# Designing a minibinder for a Bacilli ribokinase

The target is ribokinase from Bacilli, possibly a single domain of it: MKKIAVIGSISKDFVVTTEQIPNQGETVVGKRFRTFFGGKGANQAIALSRAGVEVFMLGAVGDDALGTDLIHNLEYHHIDCEMVSTLKDVSSGSAHIQIMNGDNRIVIVPGANDLISISDVEAHYEKLKQMDMVVLQNEIPMETICAVIDFCVKNQIPVLYNPAPAKEIPESYIDKVSYLTPNEHEFNILFQNQELSEVLRKYPNKLIVTLGDRGAIFYDGKNEIMVSAREIASIVDTTGAGDTFNGFLAKGIMDGGSIKQSVQLGNVAAGLAIQTEGAQDGIPIYEKVKALL

The starting binder has 83 residues: NDNRTPEQRERDEEFFAFMLWQLREALREYQAALGTASPEELAEMRRELQQFVSVLKFYAKFFRIRNEADLRELAELEAAVNQ

Backbone model:
């Protein structure tokens, strides 16, 4: 069985849905308060686990009841949490989301996720050397992300880097990762609004740009390949669609599939996930995704 | 030390006020449910509120929130959650 380490964020989303967002000093009665497990790292780890991969999480939580719940959720999904630190006097990460009439306002409290250091990763290098792939996102310190990439290159471990949310990274690290999966916005930030076709040709079989309901595009060394998304009858919540896509993309690659086949797997999985509220609850099991190919 | 610009400090105060409003709304929903929700649902809601309070207390300390009215309201909401 292939072993994948996910190095990234673990958090909880606190969500309120209202008719309007209040101004300072104004009171508006909320329609619904909900919480969801989140964090791009945790979401991608769960997607990988439901895809049938042996998953190891490297991350951090606070030493509070929230941190305990976050670890229990990962363990419920059969994720090895030996590399998850519990930090004293630190809150676990959280996202505070207001939803109103198609508008979202988000405040992020990184908490423990901002404290995942280079030395924390170094402490686990012997276990990380045993991994068939490392999966990264942009919700831990950039210096730690760069250190992980350097370690993986030195040890010939492929890296799937989902550069979400959009942040700048030194260009040399784009050369070092094995797969890079921005959406269009993240692509534009990373490549300073260069033409998509030009950049795709620079990164054959590496740069995979997600295009929402149009699917995803990459260059295979000969052709630009557009992999269309399936039409979805019921869209409930697109939160975490990218995380599900990345987990199943990694699964396809680790099974020895072509990038086209692996993107198809990710598209179908993401399409299933968005039919359920929350980033994690709708993530399908592998057999369900495969049946729809 | 606090190396933030005045603009960054004001933004952090605004984010705190937003999260405080969110907690207030969540508490109202819990209070409205006291007569109708099951004991299990109420216990879960209360646990989530306690987690939310802990996040705001961390935020207030870490970002050195200074708005006295907001800090006083957090203390009042915490007391309401824990009674």
């Amino acid at each position: 069985m292939k072993k994948i380490a996910v190095i990234g964020s673990i958090s909880k989303d606190f969500v309120v849905t209202t008719e309007q967002i209040p101004n300072q000093g104004e009171t508006v009665v909320g329609k619904r308060f909900r919480t969801f497990f989140g964090g791009k790292g945790a979401n991608q780890a769960i997607a990988l686990s439901r895809a049938g991969v042996e998953v190891f999480m490297l991350g951090a939580v606070g030493d509070d009841a929230l941190g305990t719940d976050l670890i229990h959720n990962l363990e419920y999904h059969h994720i090895d949490c030996e590399m998850v630190s519990t930090l004293k006097d630190v809150s676990s990460g959280s996202a505070h989301i207001q939803i109103m009439n198609g508008d979202n306002r988000i405040v992020i409290v990184p908490g423990a996720n901002d404290l995942i250091s280079i030395s924390d990763v170094e402490a686990h290098y012997e276990k990380l050397k045993q991994m068939d792939m490392v999966v990264l996102q942009n919700e831990i310190p950039m210096e730690t992300i760069c250190a992980v990439i350097d370690f993986c290159v030195k040890n010939q471990i492929p890296v799937l880097y989902n550069p979400a949310p959009a942040k700048e990274i030194p260009e040399s690290y784009i050369d070092k990762v094995s797969y890079l999966t921005p959406n269009e916005h993240e692509f534009n930030i990373l490549f300073q609004n260069q033409e998509l076709s030009e950049v795709l040709r620079k990164y054959p079989n590496k740069l995979i740009v997600t295009l929402g309901d149009r699917g995803a595009i990459f260059y295979d060394g000969k052709n630009e390949i557009m992999v269309s998304a399936r039409e979805i009858a019921s869209i409930v919540d697109t939160t975490g669609a990218g995380d599900t896509f990345n987990g199943f993309l990694a699964k396809g690659i680790m099974d020895g599939g072509s990038i086209k086949q692996s993107v198809q797997l990710g598209n179908v999985a993401a399409g299933l996930a968005i039919q359920t509220e929350g980033a994690q609850d709708g993530i399908p099991i592998y057999e369900k995704v495969k049946a729809l190919l | 030390n606090d190396n933030r610009t005045p603009e960054q400090r004001e933004r952090d105060e605004e984010f705190f006020a937003f999260m405080l409003w969110q907690l207030r709304e969540a508490l109202r929903e819990y209070q409205a449910a006291l007569g109708t929700a099951s004991p299990e649902e109420l216990a879960e809601m209360r646990r989530e509120l306690q987690q939310f309070v802990s996040v705001l207390k961390f935020y207030a300390k870490f970002f050195r929130i200074r708005n006295e009215a907001d800090l006083r309201e957090l203390a009042e909401l915490e007391a309401a959650v824990n009674q």

The site lies mostly on the target's strands. It offers nonpolar side chains such as F14, F33, V107 and V109, along with the polar K12, T35 and H96, while a target helix adds L66 and D69. The binder lays two helices across this surface. All structures and outcomes here are predictions, with no affinity measurements behind them. Each mutant is compared with the working design, the best sequence up to that point.

1. What happens when the binder's second helix takes E48Q/V55A? The mutant scores far below the starting design. Binder E48 hydrogen-bonds to target T35, and binder V55 rests against target S94. Glutamine removes a charge and alanine trims a packing surface, so either could be costly. The mutant has no reliably predicted placement that would tell us which.

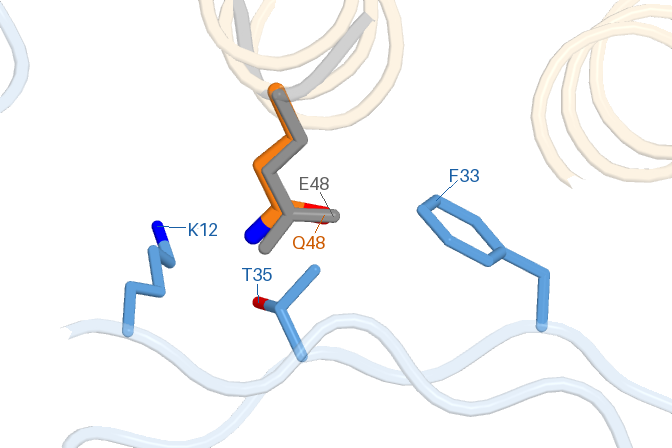
Binder change E48Q is overlaid on the earlier pose near target K12, F33 and T35, with the old side chain gray, the new one orange and target residues blue. These views use one predicted model apiece and draw its polar contacts as dashes; the discussion ignores those that don't recur across predictions.

2. How does R28Q/E29R, in the first helix, fare? By the model, it is much less likely to bind. Binder R28 only grazes the target, whereas E29 lies against target R32 and F33 and hydrogen-bonds to the F33 backbone. An arginine facing target R32 may be repelled, though the mutant's own contacts are too uncertain to read.

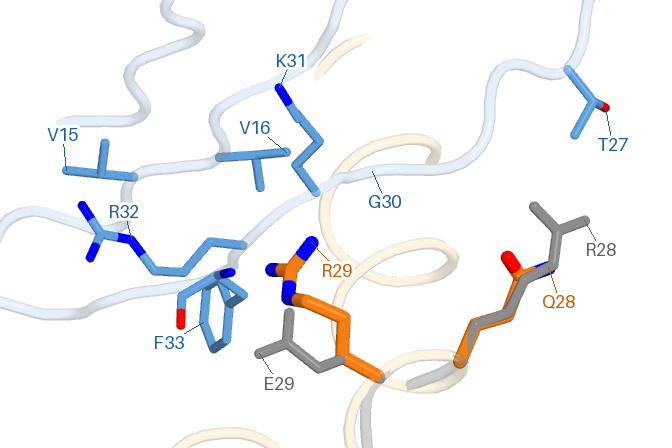
R28Q/E29R is overlaid on the earlier pose near target T27, R32 and F33.

3. What about M19L/Q51Y, one change in each helix? It scores far below the working design. Binder M19 fits against target H96, V107 and V109, and binder Q51 hydrogen-bonds to target K12 and D69. A bulky tyrosine may fail to bridge that pair, or branched leucine may fit poorly. No dependable complex emerges to settle the matter.

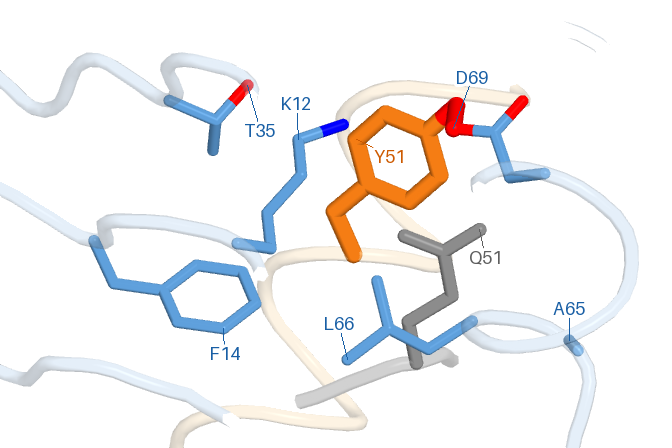
Q51Y is shown among target K12, F14, L66 and D69.

4. Where does F15N/E48R land? Far below the working design, with no clear binding position. Asparagine replaces a binder ring that covers target V107, and arginine reverses the charge of the binder residue beside target T35. Target K12 is nearby, so repulsion is plausible, but lost packing could also contribute.

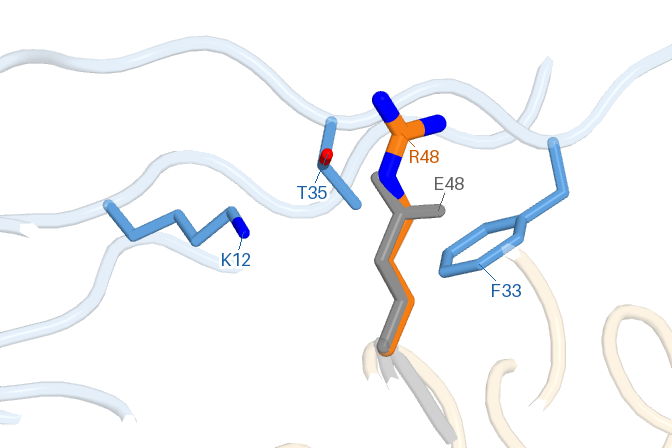
E48R is overlaid on the earlier pose beside target K12, F33 and T35.

5. And A26G/E48K? The model finds it much less likely to bind, so the starting sequence remains the working design. Binder A26 touches target F33, and glycine removes its methyl group and tends to loosen helices. The mutant cannot be placed with confidence, like the other two that remove the acid at binder position 48. This suggests the charge matters, although each carries a second change.

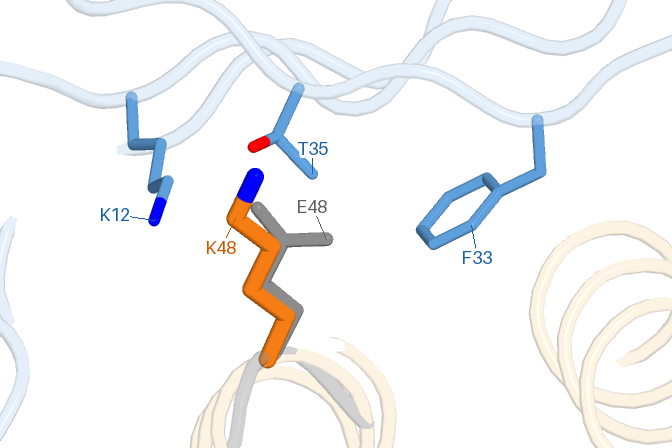
E48K is overlaid on the earlier pose beside target K12, F33 and T35.

6. What does R47H/F58W do? It scores far above the working design, and both changes are carried forward. Binder W58 keeps the old ring's contacts with target V90, S91 and V109 and adds a hydrogen bond to the target D89 backbone, which a phenylalanine side chain cannot make. At binder position 47, a salt bridge to target D69 becomes a hydrogen bond. Elsewhere, binder W21 leaves target V16, and binder Q22 loses hydrogen bonds to target F14 and H96. Tryptophan is a tempting explanation for the gain, but neither change is tested alone.

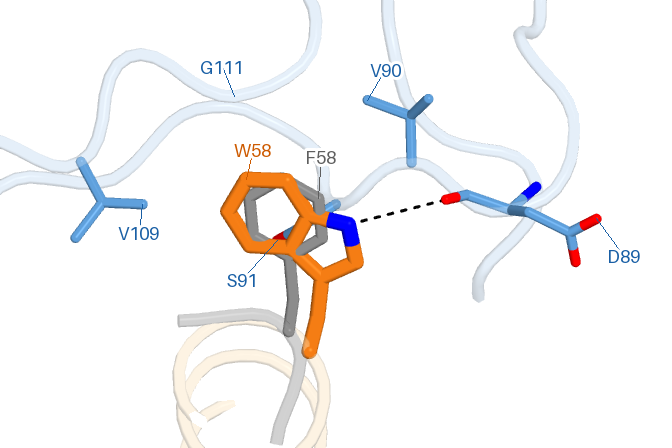
F58W is shown with target D89, V90, S91 and V109.

7. How does E29V/E48D compare? It is more likely to bind, by the model, and becomes the working design. Binder D48 keeps the hydrogen bond to target T35 while gaining a salt bridge to target K12 and contact with F33, so the shorter acid appears well placed. Binder V29 gives up a backbone hydrogen bond but lies against target R32 and F33. Binder F18 loses contact with target H96. The gain belongs to the two changes together.

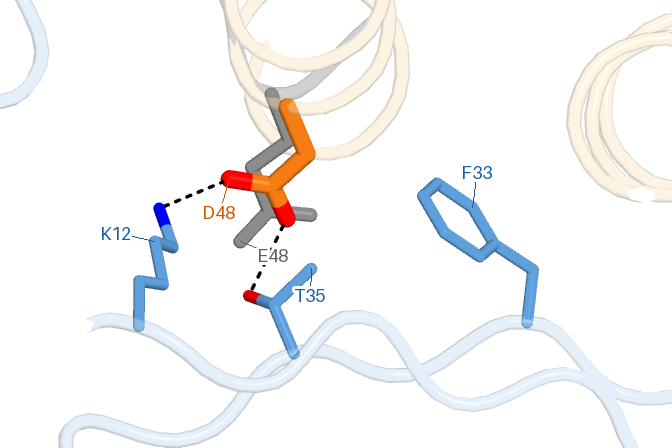
E48D is shown with target K12, F33 and T35.

8. What follows from Q51L/Y59F, which removes two polar groups? The mutant scores about level with the working design and is not kept. Binder L51 gives up the hydrogen bonds to target K12 and D69, still touches F14 and L66, and reaches A65. Nonpolar packing may offset the lost bonds. Binder F59 meets target V109 as tyrosine does, suggesting that the hydroxyl matters little.

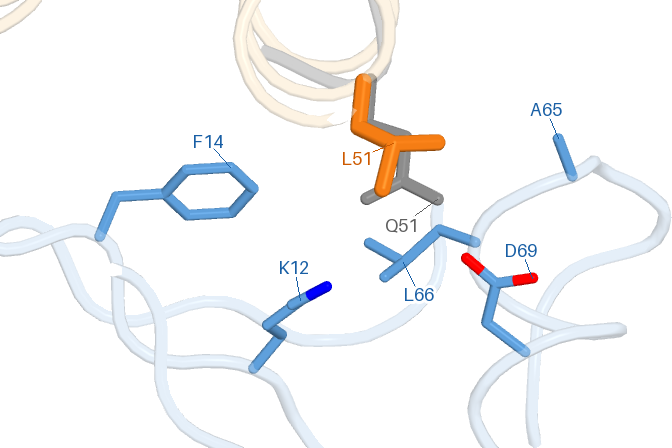
Q51L is shown among target K12, F14, A65, L66 and D69.

9. Does F15Q/K61R move the prediction? Hardly: it is about as likely to bind, by the model, and the working design stays. Binder Q15 still touches target V107, so an aromatic ring seems unnecessary there. Binder K61 has no stable partner on the target, and arginine only brushes target D89. Binder Q22 also gains a hydrogen bond to target Q98, without evident benefit.

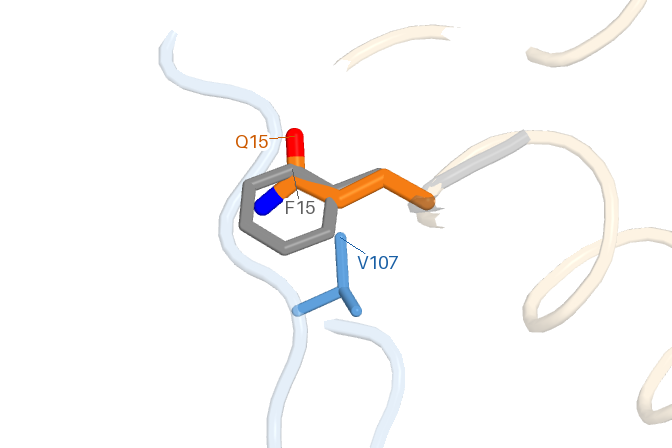
F15Q is shown beside target V107.

10. What should we expect of E14R/M19S? It scores below the working design and is dropped. Binder position 14 makes no lasting target contact with either side chain. Binder M19 spans target H96, V107 and V109, whereas the small, polar serine scarcely reaches the first two. Binder Q22 also loses contact with target V16. Lost packing is the likelier cause.

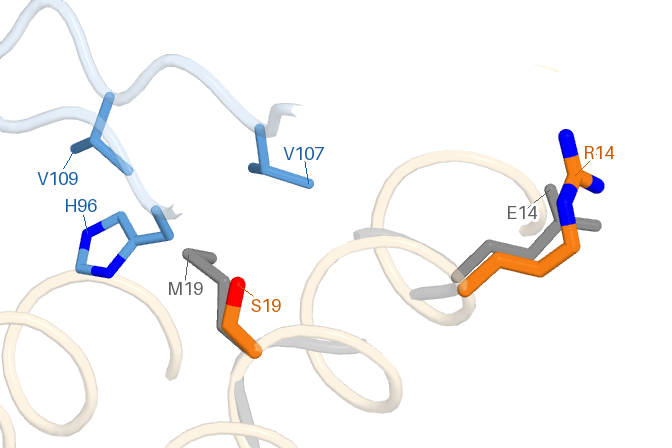
E14R/M19S is shown with target H96, V107 and V109.

11. What if the serine has a different partner, as in M19S/E25I? This mutant is also less likely to bind, by the model, and is set aside. Binder I25 settles against target V16, which glutamate only skims, but binder Q22 again loses that contact. Binder S19 retains just a faint touch on target H96. Two declines sharing M19S strengthen the inference that this patch needs a larger nonpolar side chain.

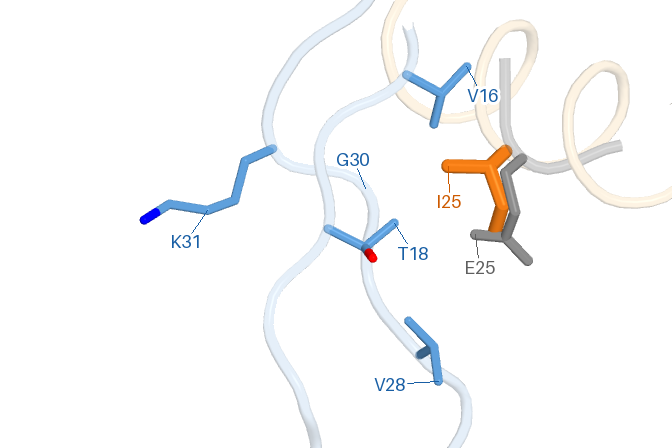
E25I is shown near target V16, T18, V28 and G30.

12. How do the neighboring changes Q51L/F52M turn out? They score about the same as the working design, which is retained. Binder L51 again trades its hydrogen bonds for contact with target A65. Binder M52 holds target F14 and F33 but loses H96. Meanwhile, binder F18 regains target H96, and binder Q22 recovers its hydrogen bonds to that histidine and the target F14 backbone, perhaps compensating.

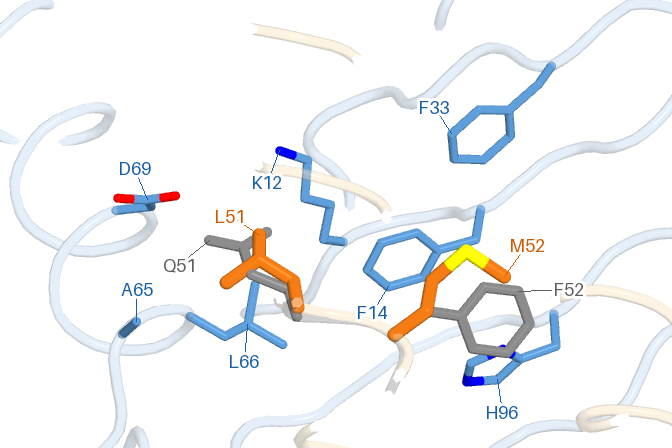
Q51L/F52M is shown among target F14, F33, A65, L66 and H96.

13. What comes of L49Y/F52K? By the model, binding becomes far less likely, and the mutant is discarded. Binder L49 and F52 both lean on target F33, and F52 also meets target F14 and H96. Lysine could bury a charge among these rings, and tyrosine could crowd them. Without a trustworthy pose, both remain inferences.

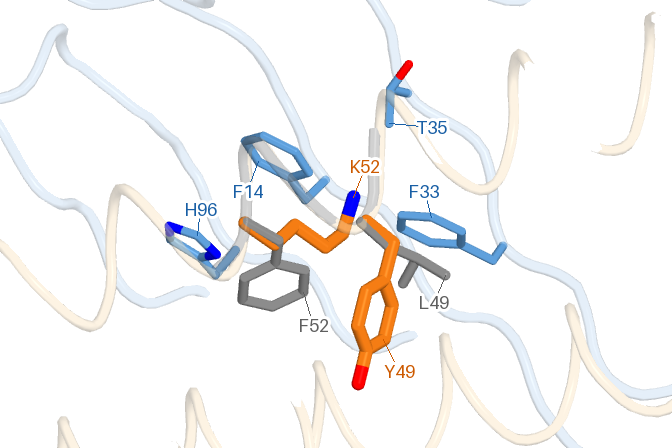
L49Y/F52K is overlaid on the earlier pose near target F14, F33 and H96.

14. What is the effect of exchanging two rings for leucines in F15L/F18L? The mutant scores roughly even with the working design and is not adopted. Both binder leucines touch target V107, though L18 lacks the ring's contacts with target Q98 and R105. Binder Q22 shifts its hydrogen bond from the target backbone at I97 to H96, and its packing from target V16 to Q98. The contacts do not clearly explain why these exchanges balance.

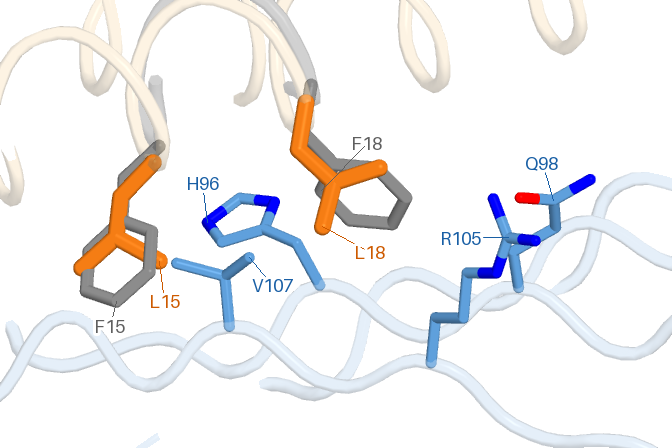
F15L/F18L is shown with target H96, Q98, R105 and V107.

The best design overall is mutant 7, which carries E29V/R47H/E48D/F58W and scores far above the start, with a confidently predicted interface: NDNRTPEQRERDEEFFAFMLWQLREALRVYQAALGTASPEELAEMRHDLQQFVSVLKWYAKFFRIRNEADLRELAELEAAVNQ

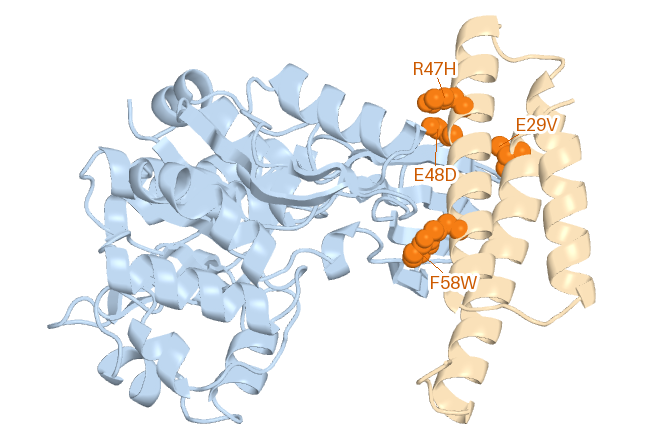
The whole complex shows the target in pale blue and the binder in pale orange, with E29V/R47H/E48D/F58W as orange spheres.

What, then, does this target want from a binder? On the second helix, the predictions favor an acid at 48, with aspartate reaching target K12 and T35, and a large nonpolar residue at 52 against target F14 and F33. They favor tryptophan at 58 by the target's D89 loop, together with histidine at 47 by target D69. On the first helix, they favor methionine at 19 over target H96, V107 and V109, and valine at 29, tested alongside D48, against target R32 and F33.

Binder positions 15, 18, 51 and 59 allow some latitude: glutamine or leucine at 15, leucine at 18 or 51, and phenylalanine at 59 all appear in mutants that score about level, as does methionine at 52. The predictions caution against an amide or a positive charge at 48, arginine at 29, lysine at 52, serine at 19 and possibly tyrosine at 51. Because every change comes paired with another, each of these single-position preferences remains an inference.